The target was the bacterial ribonuclease VapC.

Target sequence: MPSILVDTGPLYAMADQDDDWHARVVGFLKRSQAELIVSIAVLPEAAYLLATHLGLEAEQKLIHSFVNGEMTLEHLTLQDLQRTLELLNRYAAARIGFVDAAVVATAERLRISRILTTDRRDFSLIRPRHCKAFELLP

Starting antibody Fv, with the heavy chain (HC) and light chain (LC) each numbered sequentially: VH: QVQLVQSGAEVKKPGASVKVSCKASGYTSTSLSANWMRQAPGQGLEWMGWIRDFYGLITYADKFQGRVTFTLDTSISTAYMELSRLRSDDTAVYYCARSRGLLRGLPYWGQGTLVTVSS VL: DVVMTQSPLSLPVTLGQPASISCRSSQSLIFYRRKNFLHWYLQKPGQSPQLLIYLASNRASGVPDRFSGSGSGTDFTLKISRVEAEDVGVYYCMQGLFLPFTFGQGTKLEIK

Modelled complex:
């Protein structure tokens, strides 16, 4: 079963019923049986946005999803950081960010081609090493 | 179509409390939420906090902590803001507003409720 | 608290002429994918505020293209390419990154 890397946007949208992406993200996740993998680079970003805009209980629910095994937390290796630097340099004109590049580096190492994101522009610009293009979900 | 309709103007004495309502309609979402702002006469806007119906998520701006209470009644799609121990400098128009998720600011605002605090 | 400072506070403009309003934040508003958590509102006389620009540069639904936002980090600008009579009111910037969320003092645009 192919794994999916989950970006910050969907982690926020799942918790915020007012978010434009809420219904699409929740609907996709209800139908999917794939393993959901979250880079450690994404977690502080998502946690802050949840706490700030939805409150402390939303942040706690995100943390519980990892503790309960509903999602898998993936660390960054030094090799991931080296690749992140290469991506930031290659895509400097596009002004991609650290978290975007770290997610791509992690996807390459884990050979994951499927990304759940609400920010399709940035991931559509990047050409990964391990596949022709990312499949951007939902 | 999306509407936030607030309760009418109120006149209160110092030391009293006021409860402002904000009724939502026209949403496709089943959730209920509100941001609360106020605007003293001739002054700018001040954010007071927000409430959502899921998990009872509430945030109060520190300035109002201990004097303001946000509540929801989902059965009538209505949010409430109650401000206690009123002072003359609480005289303001109070607004409710609702977001459209993280990245869209506050596109939906109620018409405002004038609260006058005078002896 | 993050302080939002607007300039000018009063802006008389001749119909058909451009207008420009500055907003400065005491802290950078860049977070999450280089987005700037800065929004612009217009409060027309006797009305509640309405959203004009979100995330520094995106026009809200129904906002005419004569309105544009720019800037990043701590310095932001709202421009009106050609002022119309309906543009009269008070313009506010708001930051949505740090609690408490805060507004600028407002810029009153008037037709002279």
């Amino acid at each position: 079963m192919p794994s999916i890397l989950v970006d910050t946007g969907p982690l926020y949208a799942m918790a915020d019923q007012d978010d434009d992406w809420h219904a699409r993200v929740v609907g996709f996740l209800k139908r999917s049986q794939a393993e959901l993998i979250v880079s450690i680079a994404v977690l502080p970003e998502a946690a802050y946005l949840l706490a700030t805009h939805l409150g402390l209980e939303a942040e706690q629910k995100l943390i519980h999803s990892f503790v309960n095994g509903e999602m898998t937390l993936e660390h960054l290796t030094l090799q991931d950081l080296q690749r992140t630097l290469e991506l930031l340099n290659r895509y400097a004109a596009a002004r991609i960010g650290f978290v975007d590049a770290a997610v791509v580096a992690t996807a390459e190492r884990l050979r994951i081609s499927r990304i759940l994101t609400t920010d399709r522009r940035d991931f559509s610009l990047i050409r990964p090493r391990h596949c022709k293009a990312f499949e951007l979900l939902p | 179509q999306v509407q936030l309709v607030q309760s009418g103007a109120e006149v209160k004495k110092p030391g009293a409390s006021v409860k402002v309502s904000c009724k939502a309609s026209g949403y496709t979402s089943t959730s209920l939420s509100a941001n609360w702002m106020r605007q003293a006469p001739g002054q700018g806007l001040e954010w007071m906090g927000w409430i959502r119906d899921f998990y009872g998520l509430i945030t109060y701006a520190d300035k109002f902590q201990g004097r303001v209470t946000f509540t929801l009644d989902t059965s009538i799609s209505t949010a409430y803001m109650e401000l206690s121990r009123l002072r003359s400098d609480d005289t303001a128009v109070y607004y409710c507003a609702r977001s459209r998720g993280l990245l869209r600011g506050l596109p939906y605002w109620g018409q405002g409720t004038l609260v006058t605090v005078s002896s | 608290d993050v302080v939002m400072t607007q300039s000018p506070l009063s802006l008389p403009v001749t119909l058909g002429q451009p207008a420009s309003i500055s907003c400065r934040s005491s802290q950078s508003l860049i977070f999450y994918r280089r987005k700037n958590f800065l929004h612009w509102y217009l409060q027309k006389p006797g009305q509640s505020p309405q959203l004009l620009i979100y995330l520094a540069s995106n026009r809200a639904s129904g906002v005419p293209d004569r309105f544009s936002g720019s800037g990043s980090g701590t310095d932001f600008t709202l421009k009106i390419s050609r002022v119309e009579a309906e543009d009269v009111g008070v313009y506010y910037c708001m930051q949505g990154l740090f609690l408490p969320f805060t507004f600028g003092q407002g810029t009153k645009l008037e037709i002279k």

All structures here were modeled, so every effect on binding is a prediction rather than a measurement.

## Step 1: HC Arg100

With tyrosine in place of HC Arg100, the predicted association with the target deteriorated sharply. The arginine, in CDR-H3, had lain against target Asp20 and formed a salt bridge, which a neutral ring cannot do. The variant could not be placed reliably on the target, so blaming the lost charge is an inference. The starting design remained the template.

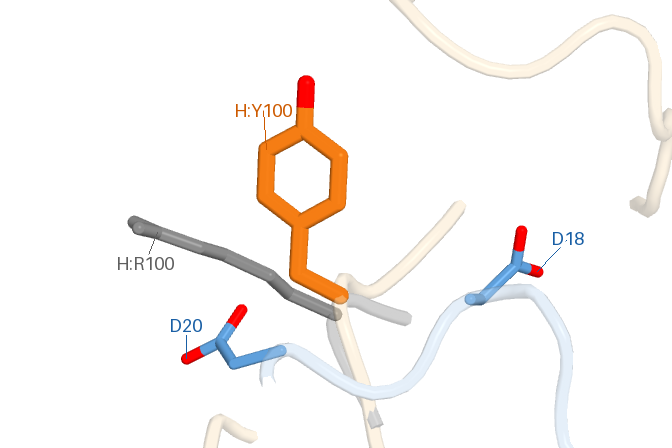
Tyrosine (orange, new) in place of HC Arg100 (gray, old), with target Asp18 and Asp20 in blue. Here and below, any dashes link polar atoms that lie close in one sampled model; the text counts only contacts that most of the models share.

## Step 2: HC Phe54 and Leu102

Against the template, the variant with glutamine in place of HC Phe54 and proline in place of HC Leu102 won by a wide margin on predicted affinity. In CDR-H2, the phenylalanine had only grazed the target, whereas glutamine hydrogen-bonded to the backbone of target Ala15 and Gln17. Proline kept the leucine's packing against target Tyr12, Leu49 and His53 but lost a backbone hydrogen bond to Asp19. Elsewhere, LC Lys35 gained a salt bridge to target Asp119. Neither substitution was tested alone, and both entered the template.

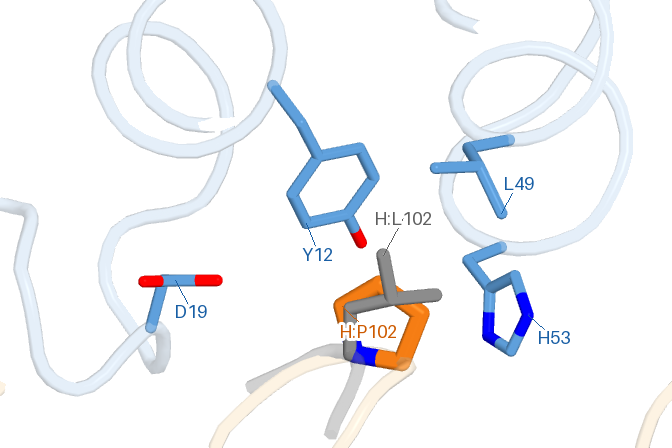
Proline in place of HC Leu102, with target Tyr12, Asp19, Leu49 and His53.

## Step 3: LC Arg33 and Leu97

Tyrosine in place of LC Arg33 and valine in place of LC Leu97 shifted modeled binding very unfavorably. In CDR-L1, salt bridges to target Asp7 and Asp100 gave way to a contact with Phe98. In CDR-L3, valine kept the backbone hydrogen bond to target Tyr48. The lost charge pairing therefore seemed the likelier cause, though it was not isolated.

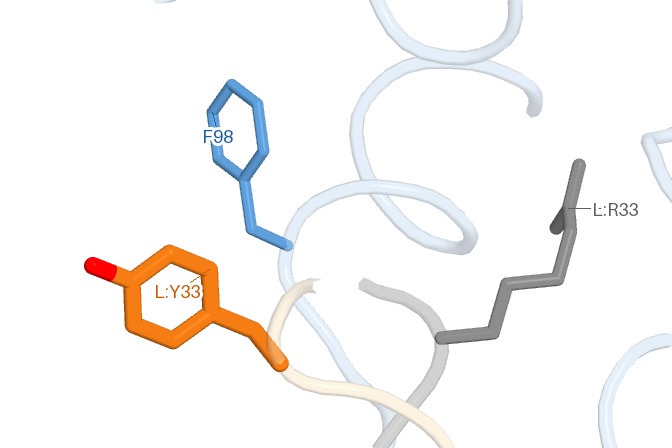
Tyrosine in place of LC Arg33, with target Phe98 and the old binder laid onto the new pose.

## Step 4: LC Arg33

With lysine in place of LC Arg33, the predicted association improved. Lysine preserved the salt bridges to target Asp7 and Asp100 and also rested against Asp100, suggesting that its compact charged tip fitted this acidic patch better. HC Ser31 and HC Tyr55 gained hydrogen bonds, while some other HC contacts lapsed. The lysine was carried forward.

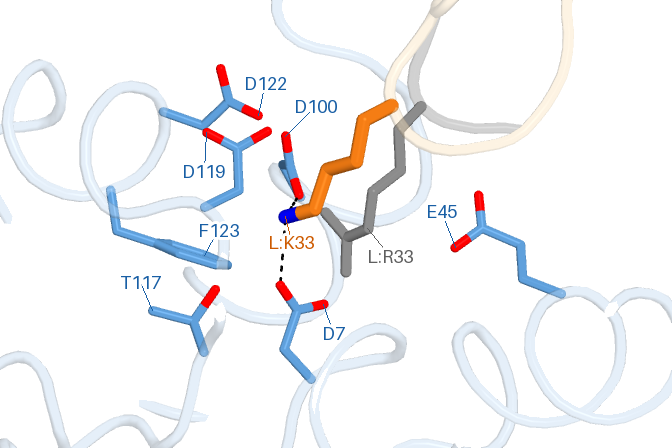
Lysine in place of LC Arg33, with target residues including Asp7, Glu45, Asp100 and Asp119.

## Step 5: LC Phe101

The variant with glutamine in place of LC Phe101 lost to the template on computed affinity. The CDR-L3 phenylalanine had leaned on target His53, which glutamine hardly reached. A broad aromatic face probably covered the histidine better than a flexible amide could.

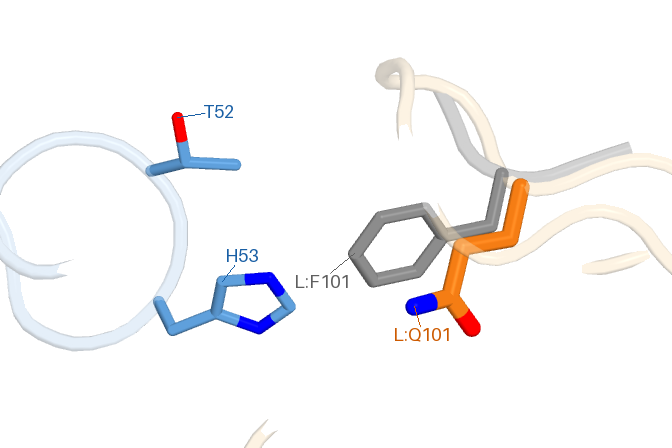
Glutamine in place of LC Phe101, with target Thr52 and His53.

## Step 6: HC Ser99 and LC Tyr32

Asparagine in place of both HC Ser99 and LC Tyr32 caused a large unfavorable shift in predicted binding. HC position 99 made little contact in either form. The LC tyrosine had packed against target Thr8 and Leu49 and hydrogen-bonded to the Gly9 backbone, while the shorter asparagine lay against only Glu45. Losing the ring was a plausible cause, but the HC substitution could have contributed.

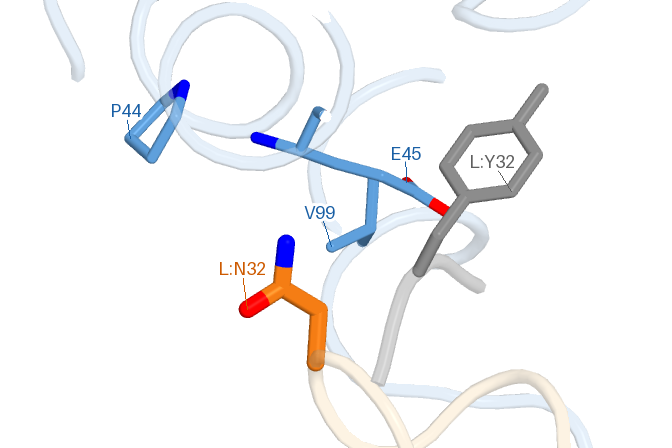
Asparagine in place of LC Tyr32, with target Pro44, Glu45 and Val99 and the old binder laid onto the new pose.

## Step 7: HC Arg52 and Tyr55

With tyrosine in place of HC Arg52 and alanine in place of HC Tyr55, the modeled association seemed to hold. The new tyrosine traded salt bridges with target Asp16 and Asp18 for hydrogen bonds to the Ala15 and Gln17 backbone, which HC Gln54 gave up. Alanine shed broad contact with target Ala15, Leu54, Glu57, Ala58 and Lys61. New contacts from HC Thr30, HC Trp50 and HC Leu57 may have helped offset these losses. Neither substitution was kept.

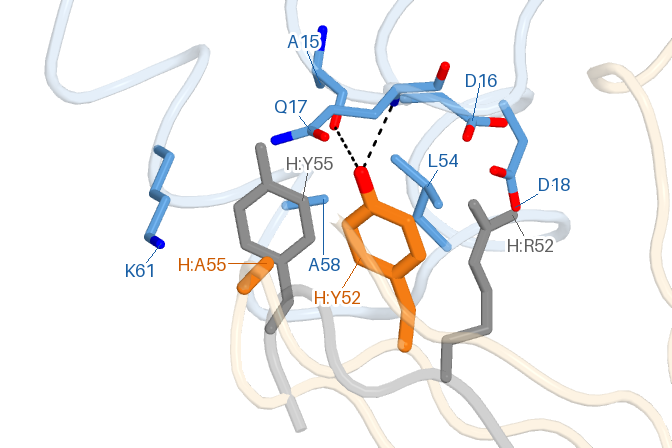
Tyrosine in place of HC Arg52 and alanine in place of HC Tyr55, with target Ala15 to Asp18, Leu54, Ala58 and Lys61.

## Step 8: HC Arg100

Against the template, histidine in place of HC Arg100 lost on predicted affinity. It hydrogen-bonded to target Asp20 and the Asp18 backbone, but the salt bridge to Asp20 was gone. Histidine is mostly uncharged at neutral pH, so this result, like the earlier tyrosine, suggested a preference for positive charge here.

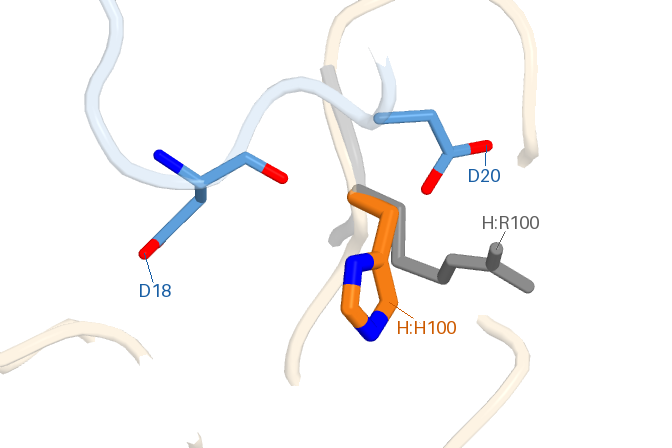
Histidine in place of HC Arg100, with target Asp18 and Asp20.

## Step 9: HC Arg52

Lysine in place of HC Arg52 left computed binding about where it was. Although still positive, it dropped the salt bridges to target Asp16 and Asp18, instead touching His53 and hydrogen-bonding to its backbone. As in step 7, those salt bridges appeared replaceable. The template was unchanged.

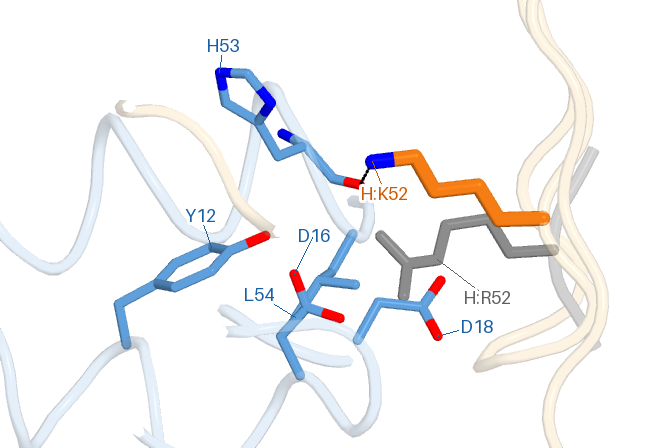
Lysine in place of HC Arg52, with target Tyr12, Asp16, Asp18, His53 and Leu54.

## Step 10: HC Gly101

With asparagine in place of HC Gly101, the predicted association weakened greatly. Both residues only skimmed the target loop around Asp18 and Asp19, so their own contacts explained little. Their neighbors changed, however: HC Pro102 lost its packing against target Leu49 and His53, while HC Leu103 met target Tyr12 and His53. Glycine may have allowed a CDR-H3 shape that the added side chain disturbed.

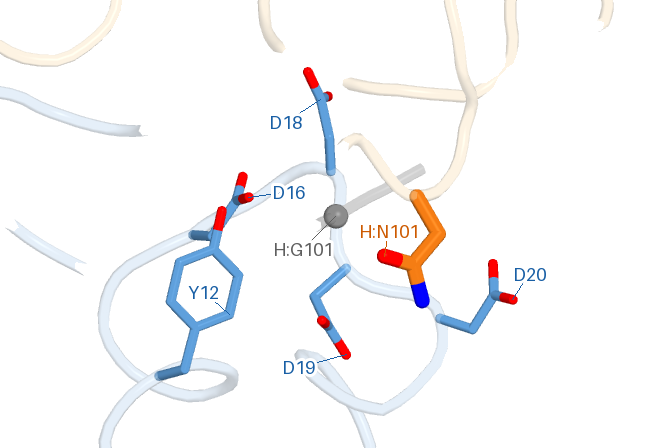
Asparagine in place of HC Gly101, with target Tyr12, Asp16, Asp18, Asp19 and Asp20.

## Step 11: LC Tyr32

The variant with arginine in place of LC Tyr32 lost heavily to the template on modeled affinity. Arginine formed salt bridges with target Asp7, Glu45 and Asp100, but gave up the tyrosine's contacts with Thr8, Gly9 and Leu49. Since LC Lys33 already paired with target Asp7 and Asp100, another cation probably added too little to repay the loss of the ring.

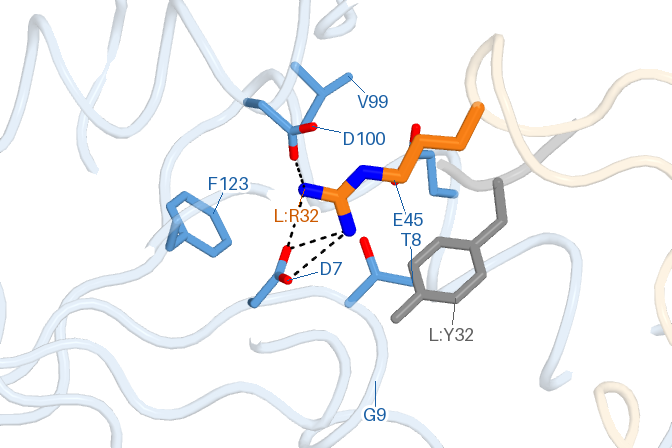
Arginine in place of LC Tyr32, with target residues including Asp7, Thr8, Gly9, Glu45 and Asp100.

## Step 12: HC Gly101 and Arg104

Asparagine in place of HC Gly101, together with histidine in place of HC Arg104, shifted predicted binding sharply for the worse. Asparagine gained a hydrogen bond to target Asp19, but histidine made no lasting contact where arginine had bridged to Asp20. The asparagine had been very costly alone, so the histidine's share remained unclear.

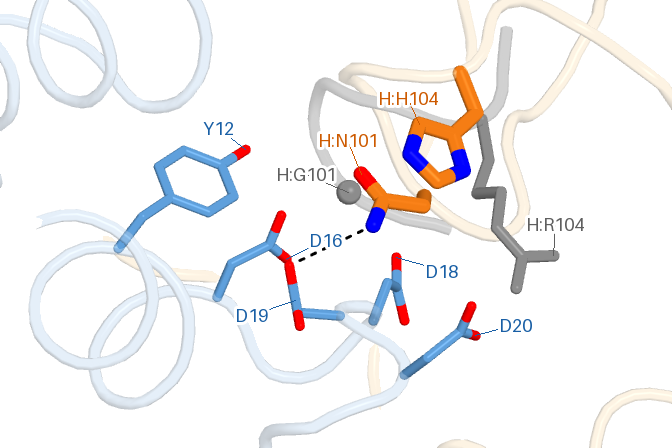
Asparagine in place of HC Gly101 and histidine in place of HC Arg104, with target Tyr12, Asp16 and Asp18 to Asp20.

## Step 13: HC Arg52 and LC Gly96

With asparagine in place of HC Arg52 and threonine in place of LC Gly96, the computed association improved. Asparagine exchanged the salt bridges to target Asp16 and Asp18 for a hydrogen bond to the Leu54 backbone. Threonine bonded through its own backbone to target His53, which the template's glycine had only brushed. Either substitution could have supplied the gain, which came even though LC Tyr32 lost its bond to target Gly9. Both joined the template.

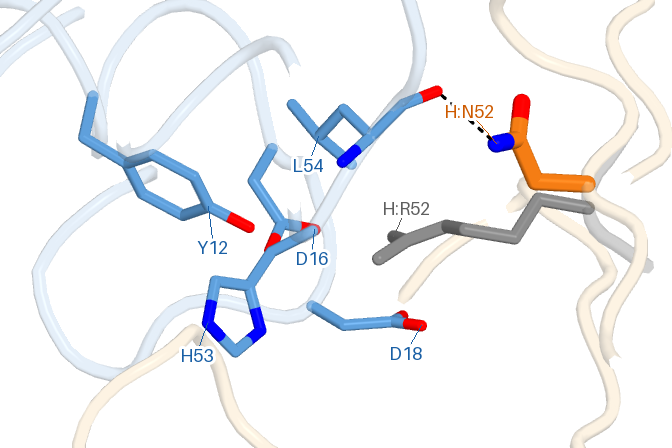
Asparagine in place of HC Arg52, with target Tyr12, Asp16, Asp18, His53 and Leu54.

## Step 14: HC Ser29 and LC Tyr32

Against the template, glutamine in place of HC Ser29 with glutamate in place of LC Tyr32 lost on expected affinity. The CDR-H1 serine had touched target Gln17 and hydrogen-bonded to Asp18, while glutamine scarcely engaged either. Glutamate lost the ring's contact with target Leu49 and put a negative charge beside Glu45. Both substitutions may have contributed.

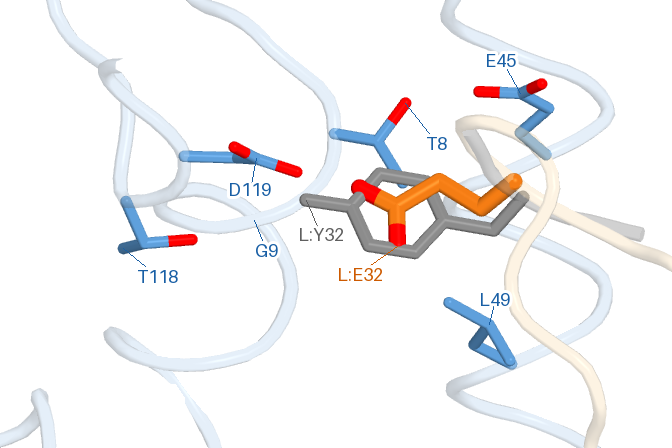
Glutamate in place of LC Tyr32, with target residues including Thr8, Gly9, Glu45 and Leu49.

## Step 15: HC Leu57

Asparagine in place of HC Leu57 shifted predicted binding favorably. The CDR-H2 leucine had lain along target Gly55, Leu56 and Glu57, whereas asparagine settled against Leu54 and Gly55. HC Arg100 regained packing with target Asp20, and HC Ser33 lost a hydrogen bond to target Asp18. A polar amide may have suited the backbone around target Gly55, though the contacts gave no clear explanation. The substitution was kept.

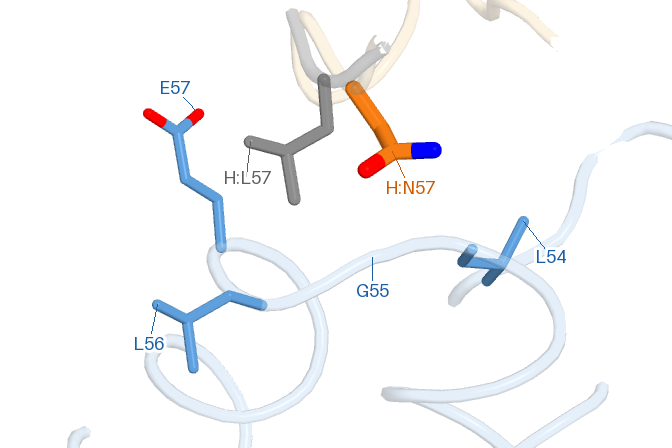
Asparagine in place of HC Leu57, with target Leu54, Gly55, Leu56 and Glu57.

## Step 16: HC Gly101 and Arg104

With asparagine in place of both HC Gly101 and HC Arg104, the modeled association deteriorated severely. HC Asn101 made only glancing contact, as the glycine had, and HC Asn104 offered nothing to replace the salt bridge to target Asp20. The glycine substitution again obscured what the arginine was worth, and the template stood.

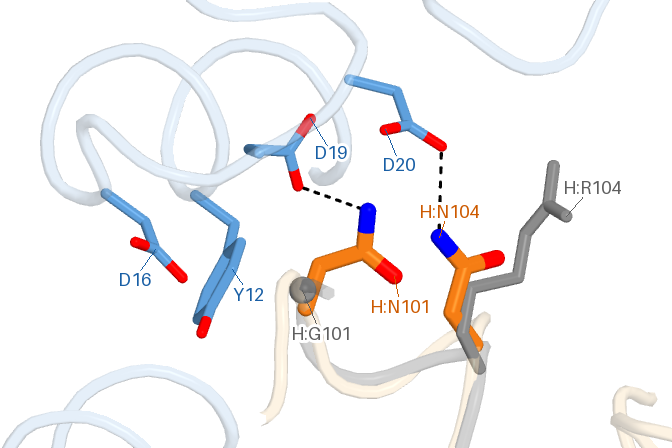
Asparagine in place of HC Gly101 and HC Arg104, with target Tyr12, Asp16, Asp19 and Asp20.

## The resulting design

The best design came from step 15 and was predicted to bind far better than the start. It carried HC Asn52, Gln54, Asn57 and Pro102, along with LC Lys33 and Thr96.

Final sequence: VH: QVQLVQSGAEVKKPGASVKVSCKASGYTSTSLSANWMRQAPGQGLEWMGWINDQYGNITYADKFQGRVTFTLDTSISTAYMELSRLRSDDTAVYYCARSRGPLRGLPYWGQGTLVTVSS VL: DVVMTQSPLSLPVTLGQPASISCRSSQSLIFYKRKNFLHWYLQKPGQSPQLLIYLASNRASGVPDRFSGSGSGTDFTLKISRVEAEDVGVYYCMQTLFLPFTFGQGTKLEIK

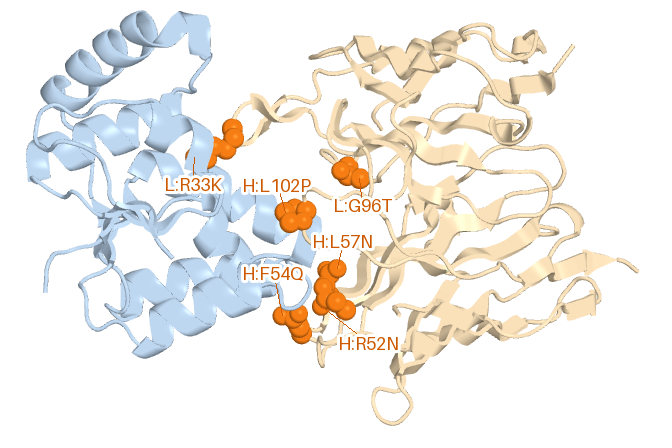
The final complex, with the target pale blue, the binder pale orange and side chains that differ from the start as orange spheres.

## What the predictions favored

The predictions favored positive charge at particular acidic sites: arginine at HC 100 facing target Asp20, and lysine over arginine at LC 33 facing target Asp7 and Asp100. HC Arg98, HC Arg104 and LC Lys35 also formed salt bridges, but their worth was never isolated. Aromatic rings were preferred at LC 32, against target Thr8 and Leu49, and at LC 101, against target His53.

In CDR-H2, the favored design used neutral amides at HC 52, 54 and 57 along target Ala15, Gln17, Leu54 and Gly55, although only HC Asn57 was tested alone. HC Pro102 and LC Thr96, each introduced in a pair, met target His53.

The predictions argued against putting asparagine in place of HC Gly101, removing the charge at HC 100 or probably LC 33, and trading the rings at LC 32 and 101 for polar or charged side chains, even when new salt bridges formed.